# A nanobody against a polymerase beta nucleotidyltransferase domain

The target is a polymerase beta nucleotidyltransferase domain-containing protein from Chloroflexota.

Target sequence: MPTIAPEALAHYRATARRHAKEREQALVAYRERAWAVAKAATTLLKATYGVERVVLFGSLARNESCFPHSDVDLVAWGLPEHLHYRVVAQLLDLDTSIAIDLLRGEELSERLQRRIAAEGVEL

Starting nanobody, numbered sequentially along the chain: DVQLQASGGGSVQAGGSLRLSCVASQNISVNGAMGWYRQVPGSQRERVALIIADVILYAGSVEGRFTISRDNAKNSIYLQMNNLKPEDSAVYYCRALGRESYWGQGTQVTVSS

Folding the sequences together gives this model.
Amino acid sequence: MPTIAPEALAHYRATARRHAKEREQALVAYRERAWAVAKAATTLLKATYGVERVVLFGSLARNESCFPHSDVDLVAWGLPEHLHYRVVAQLLDLDTSIAIDLLRGEELSERLQRRIAAEGVEL
Amino acid sequence: DVQLQASGGGSVQAGGSLRLSCVASQNISVNGAMGWYRQVPGSQRERVALIIADVILYAGSVEGRFTISRDNAKNSIYLQMNNLKPEDSAVYYCRALGRESYWGQGTQVTVSS
């Protein structure tokens, strides 16, 4: 029968705590970058494209521990439809490690409108 | 049409410093985006630093060592590069990002061990 020596168990626990701490630090770092990107995107939208209003929603807005692959979810009002594709390309160029999902507020479904009303953060 | 003139590149030993400058030929909105990108042969261009109004983004590999700044009166941005490493060797490009994207001609930075 296998037995686990006290010293091996202690080593396993220390390794597990170190990995948990490393994951927590990575999540904090990602959140800080994602917020910086959301603010940069908002400034670009308003200053360059005349966007009237930008709201952040999704996991970043809910102040959850974001997983490193979560998108920065934005909705913007006052962005003409014909410019949407160009703007998305520019926003993705701000930080290639962070995906941005940009919606036009004028095209929101009712379900998404309620979600944004419940959890959205004005930027 | 906007023209960007980058300068300040050169050769330096590891641990040294360089300061890059980029001047735009026309007034770019103070809230517009300007920044520095770099490219080594065989790789894609990577963002080094970007400034949009009061928001600044850095690549993780340069944070704490590089500082971007902007002089709106001169339509200029600067990149102060301290504690340079051989990995920082690249062609550095200035970029202005408005409704259209404009690039400067690049300036070579070479860091030797």

Every structure and every effect on binding described here is computed rather than measured.

## The CDR3 and CDR2 contacts

We begin with R99Q, in the binder's CDR3. R99 lies against the target's T48 and Y49 and hydrogen bonds to the T48 backbone. Predicted binding is essentially unchanged, so the starting design remains the running best. Glutamine keeps the hydrogen bond and the Y49 contact, and its own backbone bonds to the target's R86. A positive charge seems dispensable here.

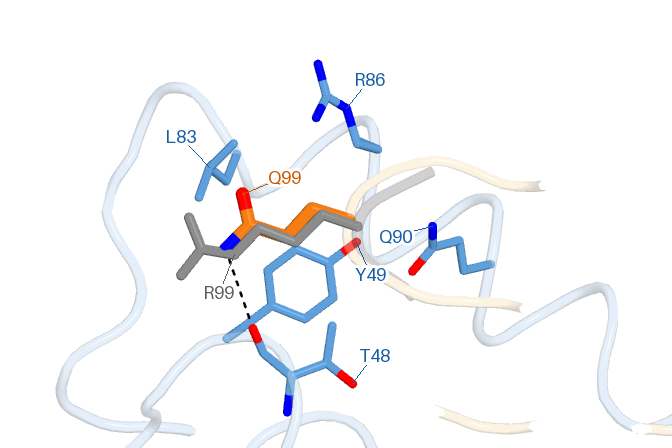
R99Q near the target's T48, Y49 and R86, with the old side chain gray, the new one orange and target residues blue. Dashes in these pictures mark polar contacts in a single prediction; the text follows the consensus of the predictions, so the two can differ.

Next is L57S in CDR2, where leucine rests on the target's A36, V37 and L94. Predicted binding is sharply reduced, and no reliable pose emerges. Those three partners are all nonpolar, and a short, polar serine probably cannot cover them.

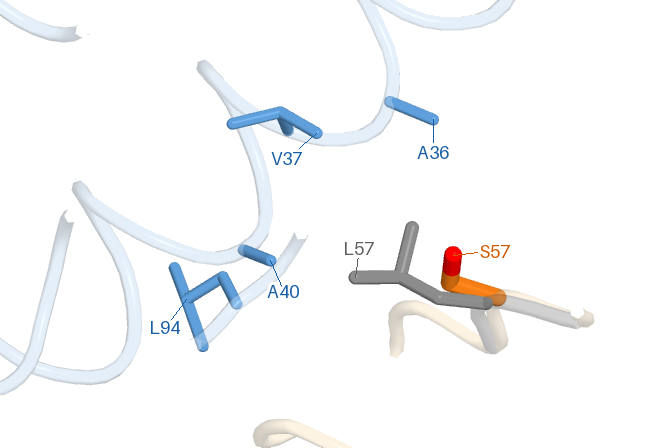
L57S laid onto the earlier pose, with the target's A36, V37 and L94.

Now take I52F/G98H. In CDR2, I52 packs against the target's A40 and T43, while in CDR3 the backbone of G98 hydrogen bonds to the target's Q90. The pair greatly reduces predicted binding and leaves the placement of the binder uncertain. A phenyl ring may be too bulky against the helix, but we cannot separate its effect from the histidine's.

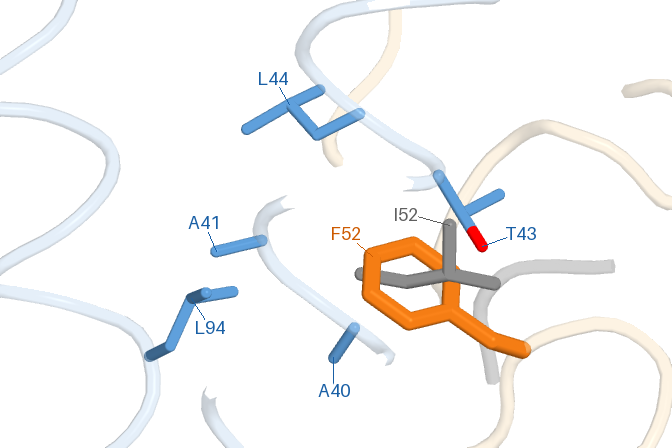
I52F beside the target's A40, T43 and L44.

G98L changes only that glycine, whose link to the target is the backbone bond to Q90. Predicted binding stays about the same. Leucine makes the same bond, which needs no particular side chain, and there appears to be room for something larger than glycine.

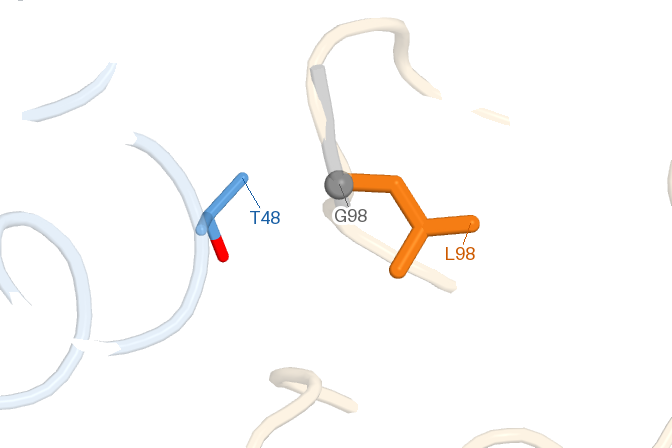
G98L near the target's T48.

With R99M we return to the arginine that lies on the target's T48 and Y49 and bonds to the T48 backbone. Again, predicted binding is about unchanged. Methionine gives up the hydrogen bond but packs against T48, Y49 and L83, so nonpolar contact may make up for it. We still have the starting design as the running best.

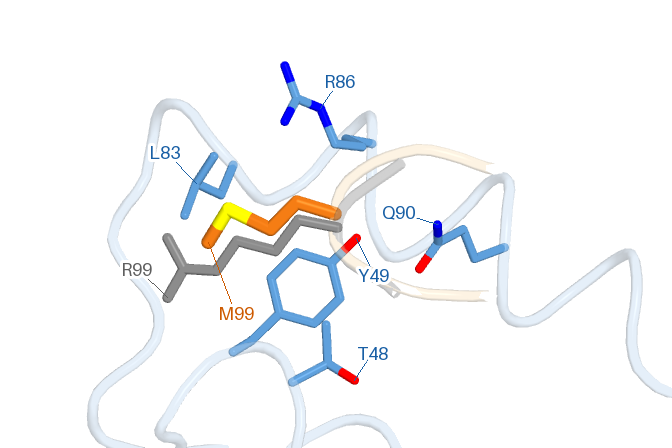
R99M among the target's T48, Y49 and L83.

## CDR1 and the surface around the target's T48

G32Q/R99Q replaces that same arginine on T48 and Y49, together with a CDR1 glycine that has no consistent contact with the target. Predicted binding is improved, and this design becomes the running best. Q99 makes the contacts we saw before, Q32 finds no lasting partner, and the salt bridge from the binder's framework R47 to the target's D95 is lost.

Because R99Q alone made no difference, the gain points to G32Q, at least in this combination. The contacts do not explain it. Replacing a flexible glycine might steady the loop, but that is conjecture.

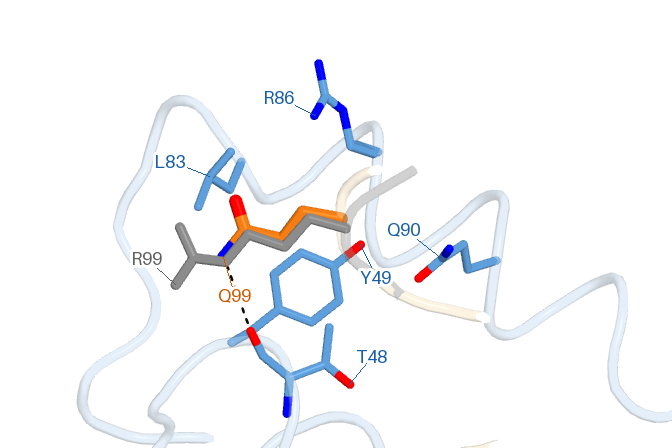
R99Q with the target's T48, Y49 and R86.

Q99E then swaps an amide for a carboxylate. The glutamine touches the target's Y49, bonds to the T48 backbone and uses its own backbone to bond to R86. The result is reduced predicted binding. Glutamate retains the R86 bond but leaves T48 and Y49 for L83. Elsewhere, the binder's L57 loses the target's V37 and L94, while I52 gains L44 and the G98 backbone bonds to Y49.

Methionine managed without the T48 bond, so that loss is unlikely to be the whole reason. More probably, a negative charge sits poorly near backbone carbonyls and nonpolar side chains.

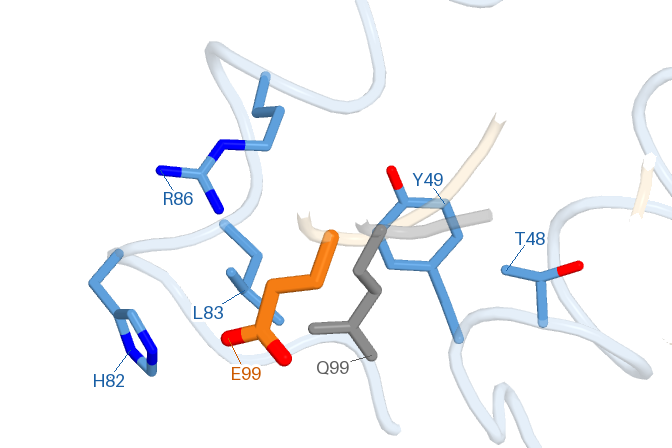
Q99E near the target's T48, Y49, L83 and R86.

In A53D/G98R, we change a CDR2 alanine that only grazes the target's T43, and the glycine whose backbone bonds to Q90. Predicted binding is reduced. Yet D53 packs on T43, R98 keeps the Q90 bond, the binder's R47 regains its salt bridge to D95, and L57 picks up the target's A40. Added contacts do not guarantee a gain. Taking water away from the aspartate could be costly, though either change may be responsible.

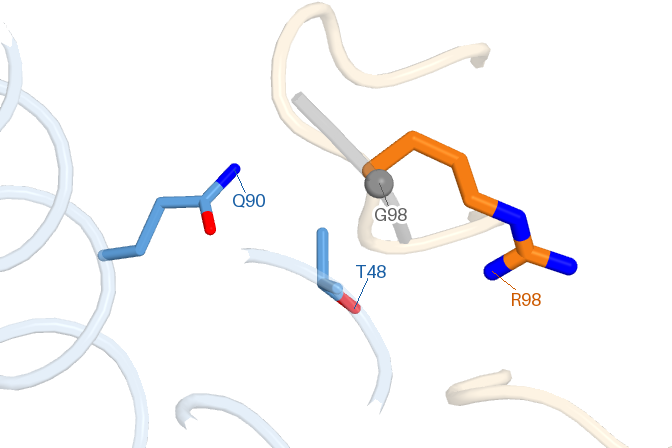
G98R with the target's T48 and Q90.

## The helical face at the target's A40, T43 and L44

I52S/Q99W shrinks the isoleucine on the target's A40 and T43 and enlarges the glutamine that contacts T48, Y49 and R86. Here predicted binding is heavily reduced, with no dependable pose. Serine could leave a gap and tryptophan could crowd its neighbors, and this design does not distinguish the two.

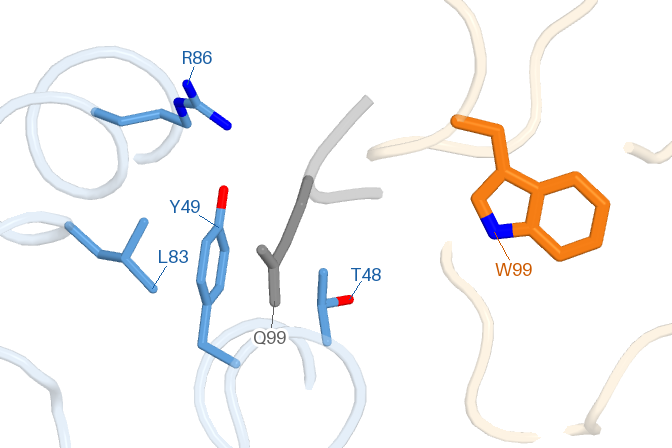
Q99W laid onto the earlier pose, with the target's T48, Y49, L83 and R86.

I52L/V55I keeps both CDR2 side chains aliphatic. I52 sits on the target's A40 and T43, and V55 on A36, K39 and A40. Predicted binding is greatly reduced, and the binder finds no convincing position. One change moves a branch point and the other adds a single carbon, which suggests that shape matters closely at one or both sites. Small alanines on a helix bring a partner near the backbone, leaving little room to adjust.

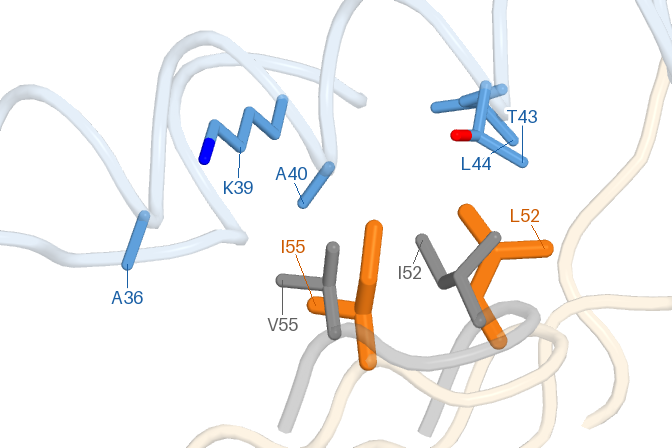
I52L/V55I against the target's A36, K39, A40, T43 and L44.

Now consider L97M in CDR3, where leucine makes only slight contact with the target's T48. This improves predicted binding, and we carry it forward with G32Q/R99Q as the running best. Methionine brushes the target's L44, T48, Q90, D93 and L94, while the binder's Q99 loses its backbone bond to R86. All the new contacts are light, but a longer, unbranched side chain plausibly fits this space better.

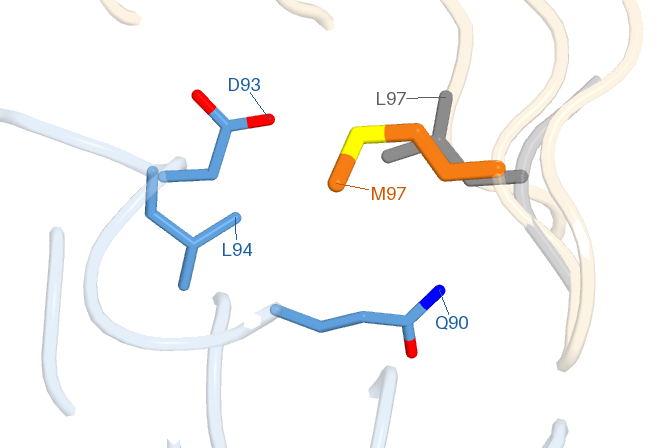
L97M beside the target's Q90, D93 and L94.

L50T/I52D puts two polar residues into CDR2. L50 just reaches the target's L94, and I52 covers A40 and T43. We get a large reduction in predicted binding and no trustworthy pose. Both changes remove nonpolar surface, and aspartate may also bury a charge, so either could contribute.

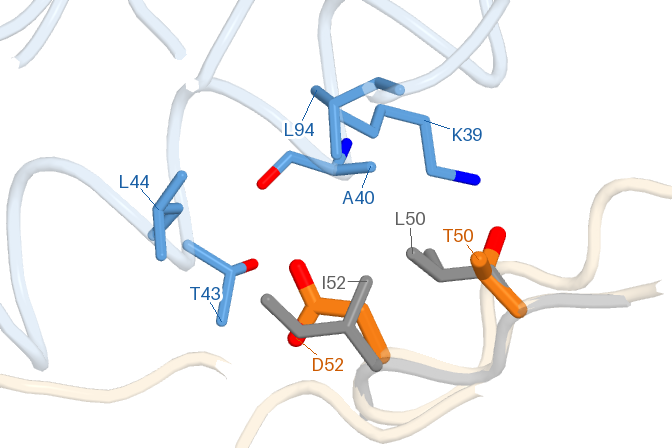
L50T/I52D laid onto the earlier pose, with the target's A40, T43, L44 and L94.

## The region around the target's D93 and L94

L57M/E100K changes the leucine on the target's A36, V37 and L94, along with a CDR3 glutamate that has no regular partner. Predicted binding holds level, and the running best stays. Methionine covers the same three residues, and K100 makes no steady contact either. Set beside serine, this suggests that position 57 needs a nonpolar side chain of about leucine's size.

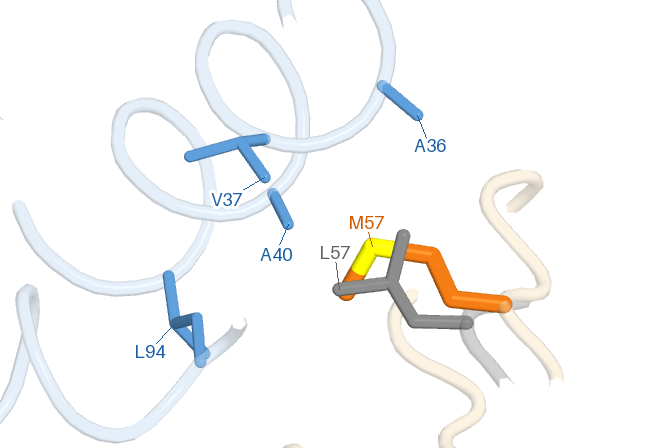
L57M against the target's A36, V37 and L94.

Next, I52F/R95G alters the isoleucine on the target's A40 and T43 and removes the CDR3 arginine that forms a salt bridge with the target's D93. Predicted binding is strongly reduced, and the pose is unresolved. Glycine cannot make that bridge, and phenylalanine may crowd the helix. Both designs containing F52 fare badly, but each carries a second change.

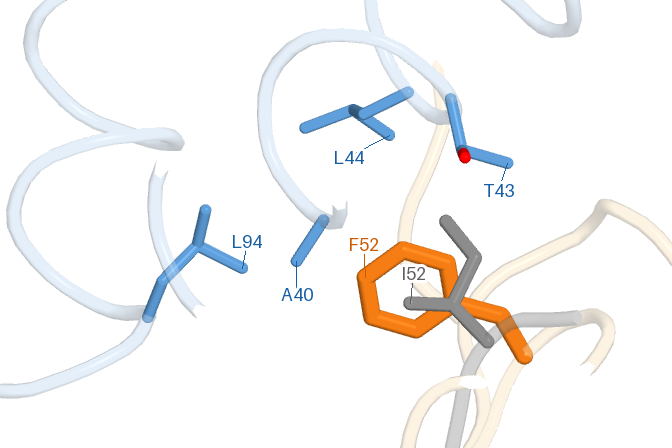
I52F near the target's A40, T43, L44 and L94.

L57Y/R95K places a ring where leucine meets the target's A36, V37 and L94, and a lysine where arginine pairs with D93. Together they reduce predicted binding by a wide margin, and no clear pose is found. Tyrosine may be too large, or lysine may lack the reach and geometry of arginine despite sharing its charge.

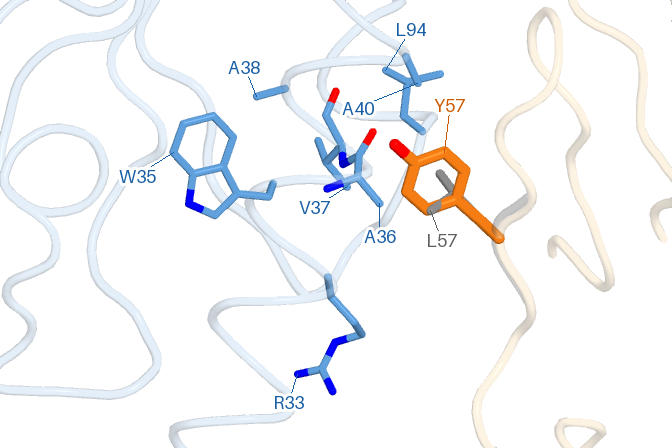
L57Y laid onto the earlier pose, with the target's A36, V37, A40 and L94.

Then we have I52D by itself, replacing the side chain that rests on the target's A40 and T43. Predicted binding is sharply reduced, again without a reliable pose. This change is therefore enough to account for the result with L50T/I52D. The likely reason is that a carboxylate sheds water against a largely nonpolar surface and receives little in return.

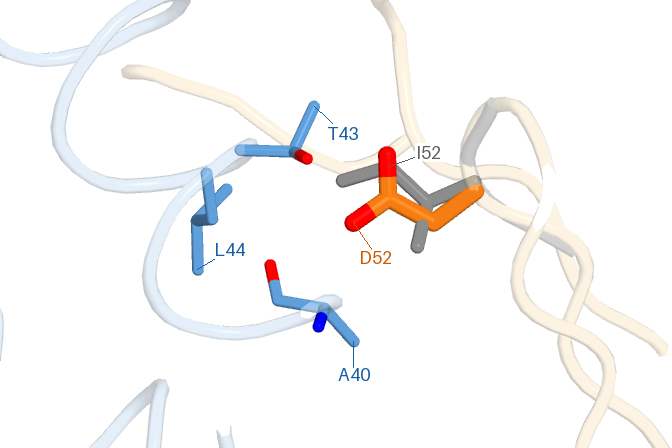
I52D laid onto the earlier pose, with the target's A40, T43 and L44.

L57E/M97I changes the leucine on the target's A36, V37 and L94, and the methionine lightly touching L44, T48, Q90, D93 and L94. A steep reduction in predicted binding follows, with no settled placement. Glutamate brings charge to a nonpolar patch, which fits what we saw with serine, but the branched isoleucine could also be at fault.

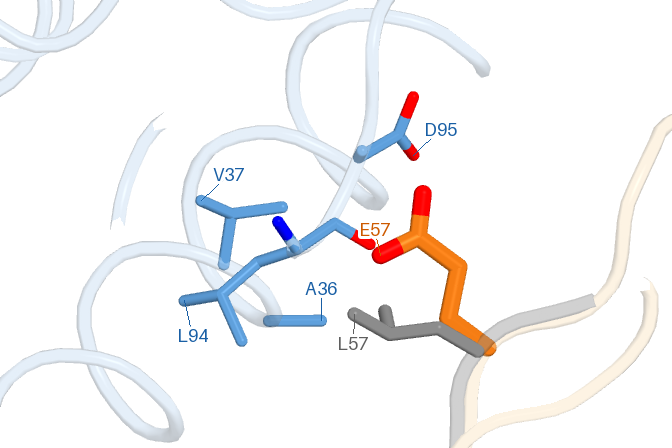
L57E laid onto the earlier pose, with the target's A36, V37, L94 and D95.

## CDR3 beside the target's R86 and Q90

E100D shortens the binder's glutamate, which has no persistent target contact. Predicted binding is effectively unchanged, so we leave this change behind. Aspartate only skims the target's R86. Since lysine was also tolerated alongside L57M, position 100 seems to contribute little.

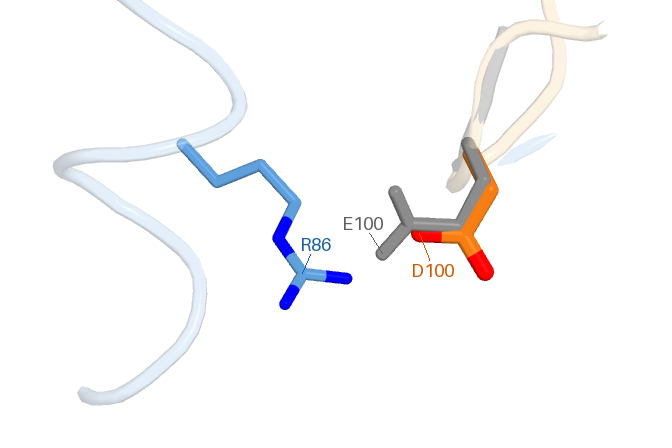
E100D near the target's R86.

G98K adds a long, positive side chain to the glycine whose backbone bonds to the target's Q90. Predicted binding is improved, making this the running best. K98 preserves that bond, while the binder's M97 now packs against Q90 and Q99 hydrogen bonds to R86.

Lysine gains no contact of its own, so it may act by settling the neighboring loop residues. Leucine gave no gain and arginine was part of a design that fared worse, both on earlier backgrounds, so we cannot draw a general rule about size or charge.

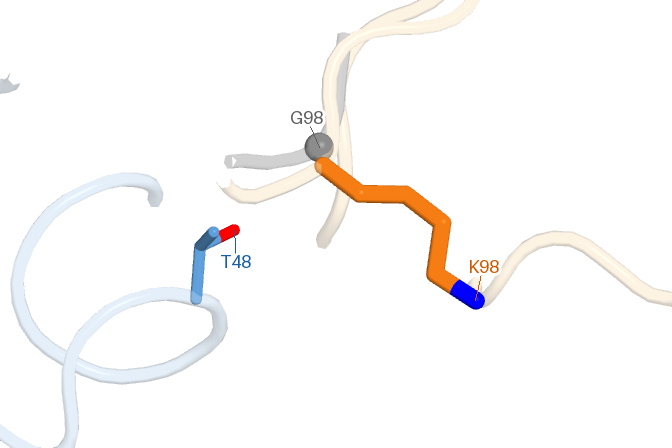
G98K near the target's T48.

## The whole interface

The best design overall carries G32Q/L97M/G98K/R99Q. Its predicted binding is greatly improved over the start, and the modelled interface is moderately confident.

Its sequence is: DVQLQASGGGSVQAGGSLRLSCVASQNISVNQAMGWYRQVPGSQRERVALIIADVILYAGSVEGRFTISRDNAKNSIYLQMNNLKPEDSAVYYCRAMKQESYWGQGTQVTVSS

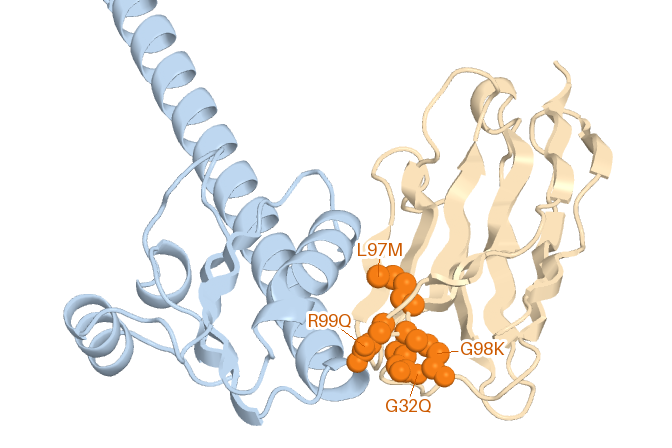
The final complex, with the target pale blue, the binder pale orange and side chains that differ from the start as orange spheres.

So what does this target want? The predictions favor a closely fitted nonpolar CDR2. The binder's I52 covers the target's A40, T43 and L44, V55 covers A36, K39 and A40, and L57 covers V37 and L94, with L50 also on L94. Isoleucine is the safest choice at 52, since every design that replaces it fares much worse, although only aspartate is tested alone. Position 57 accepts leucine or methionine.

Around that patch, the modelled salt bridges join the binder's R95 to the target's D93, the binder's R47 to the target's D95, and the binder's D54 to the target's K39. Keeping R95 is prudent, though it is never changed alone. The R47 bridge comes and goes without tracking the outcome.

In CDR3, the predictions favor flexible methionine at 97 and lysine at 98, whose backbone holds the target's Q90. Position 99 takes glutamine, arginine or methionine against T48 and Y49, and position 100 is permissive. In CDR1, N31 rests on the target's T43, and glutamine at 32 is favored for reasons the contacts do not reveal.

Finally, the predictions argue against aspartate at 52, serine at 57 and glutamate at 99. With less certainty, they also discourage aromatic rings at 52 and 57, and even small changes of shape to the pair at 52 and 55.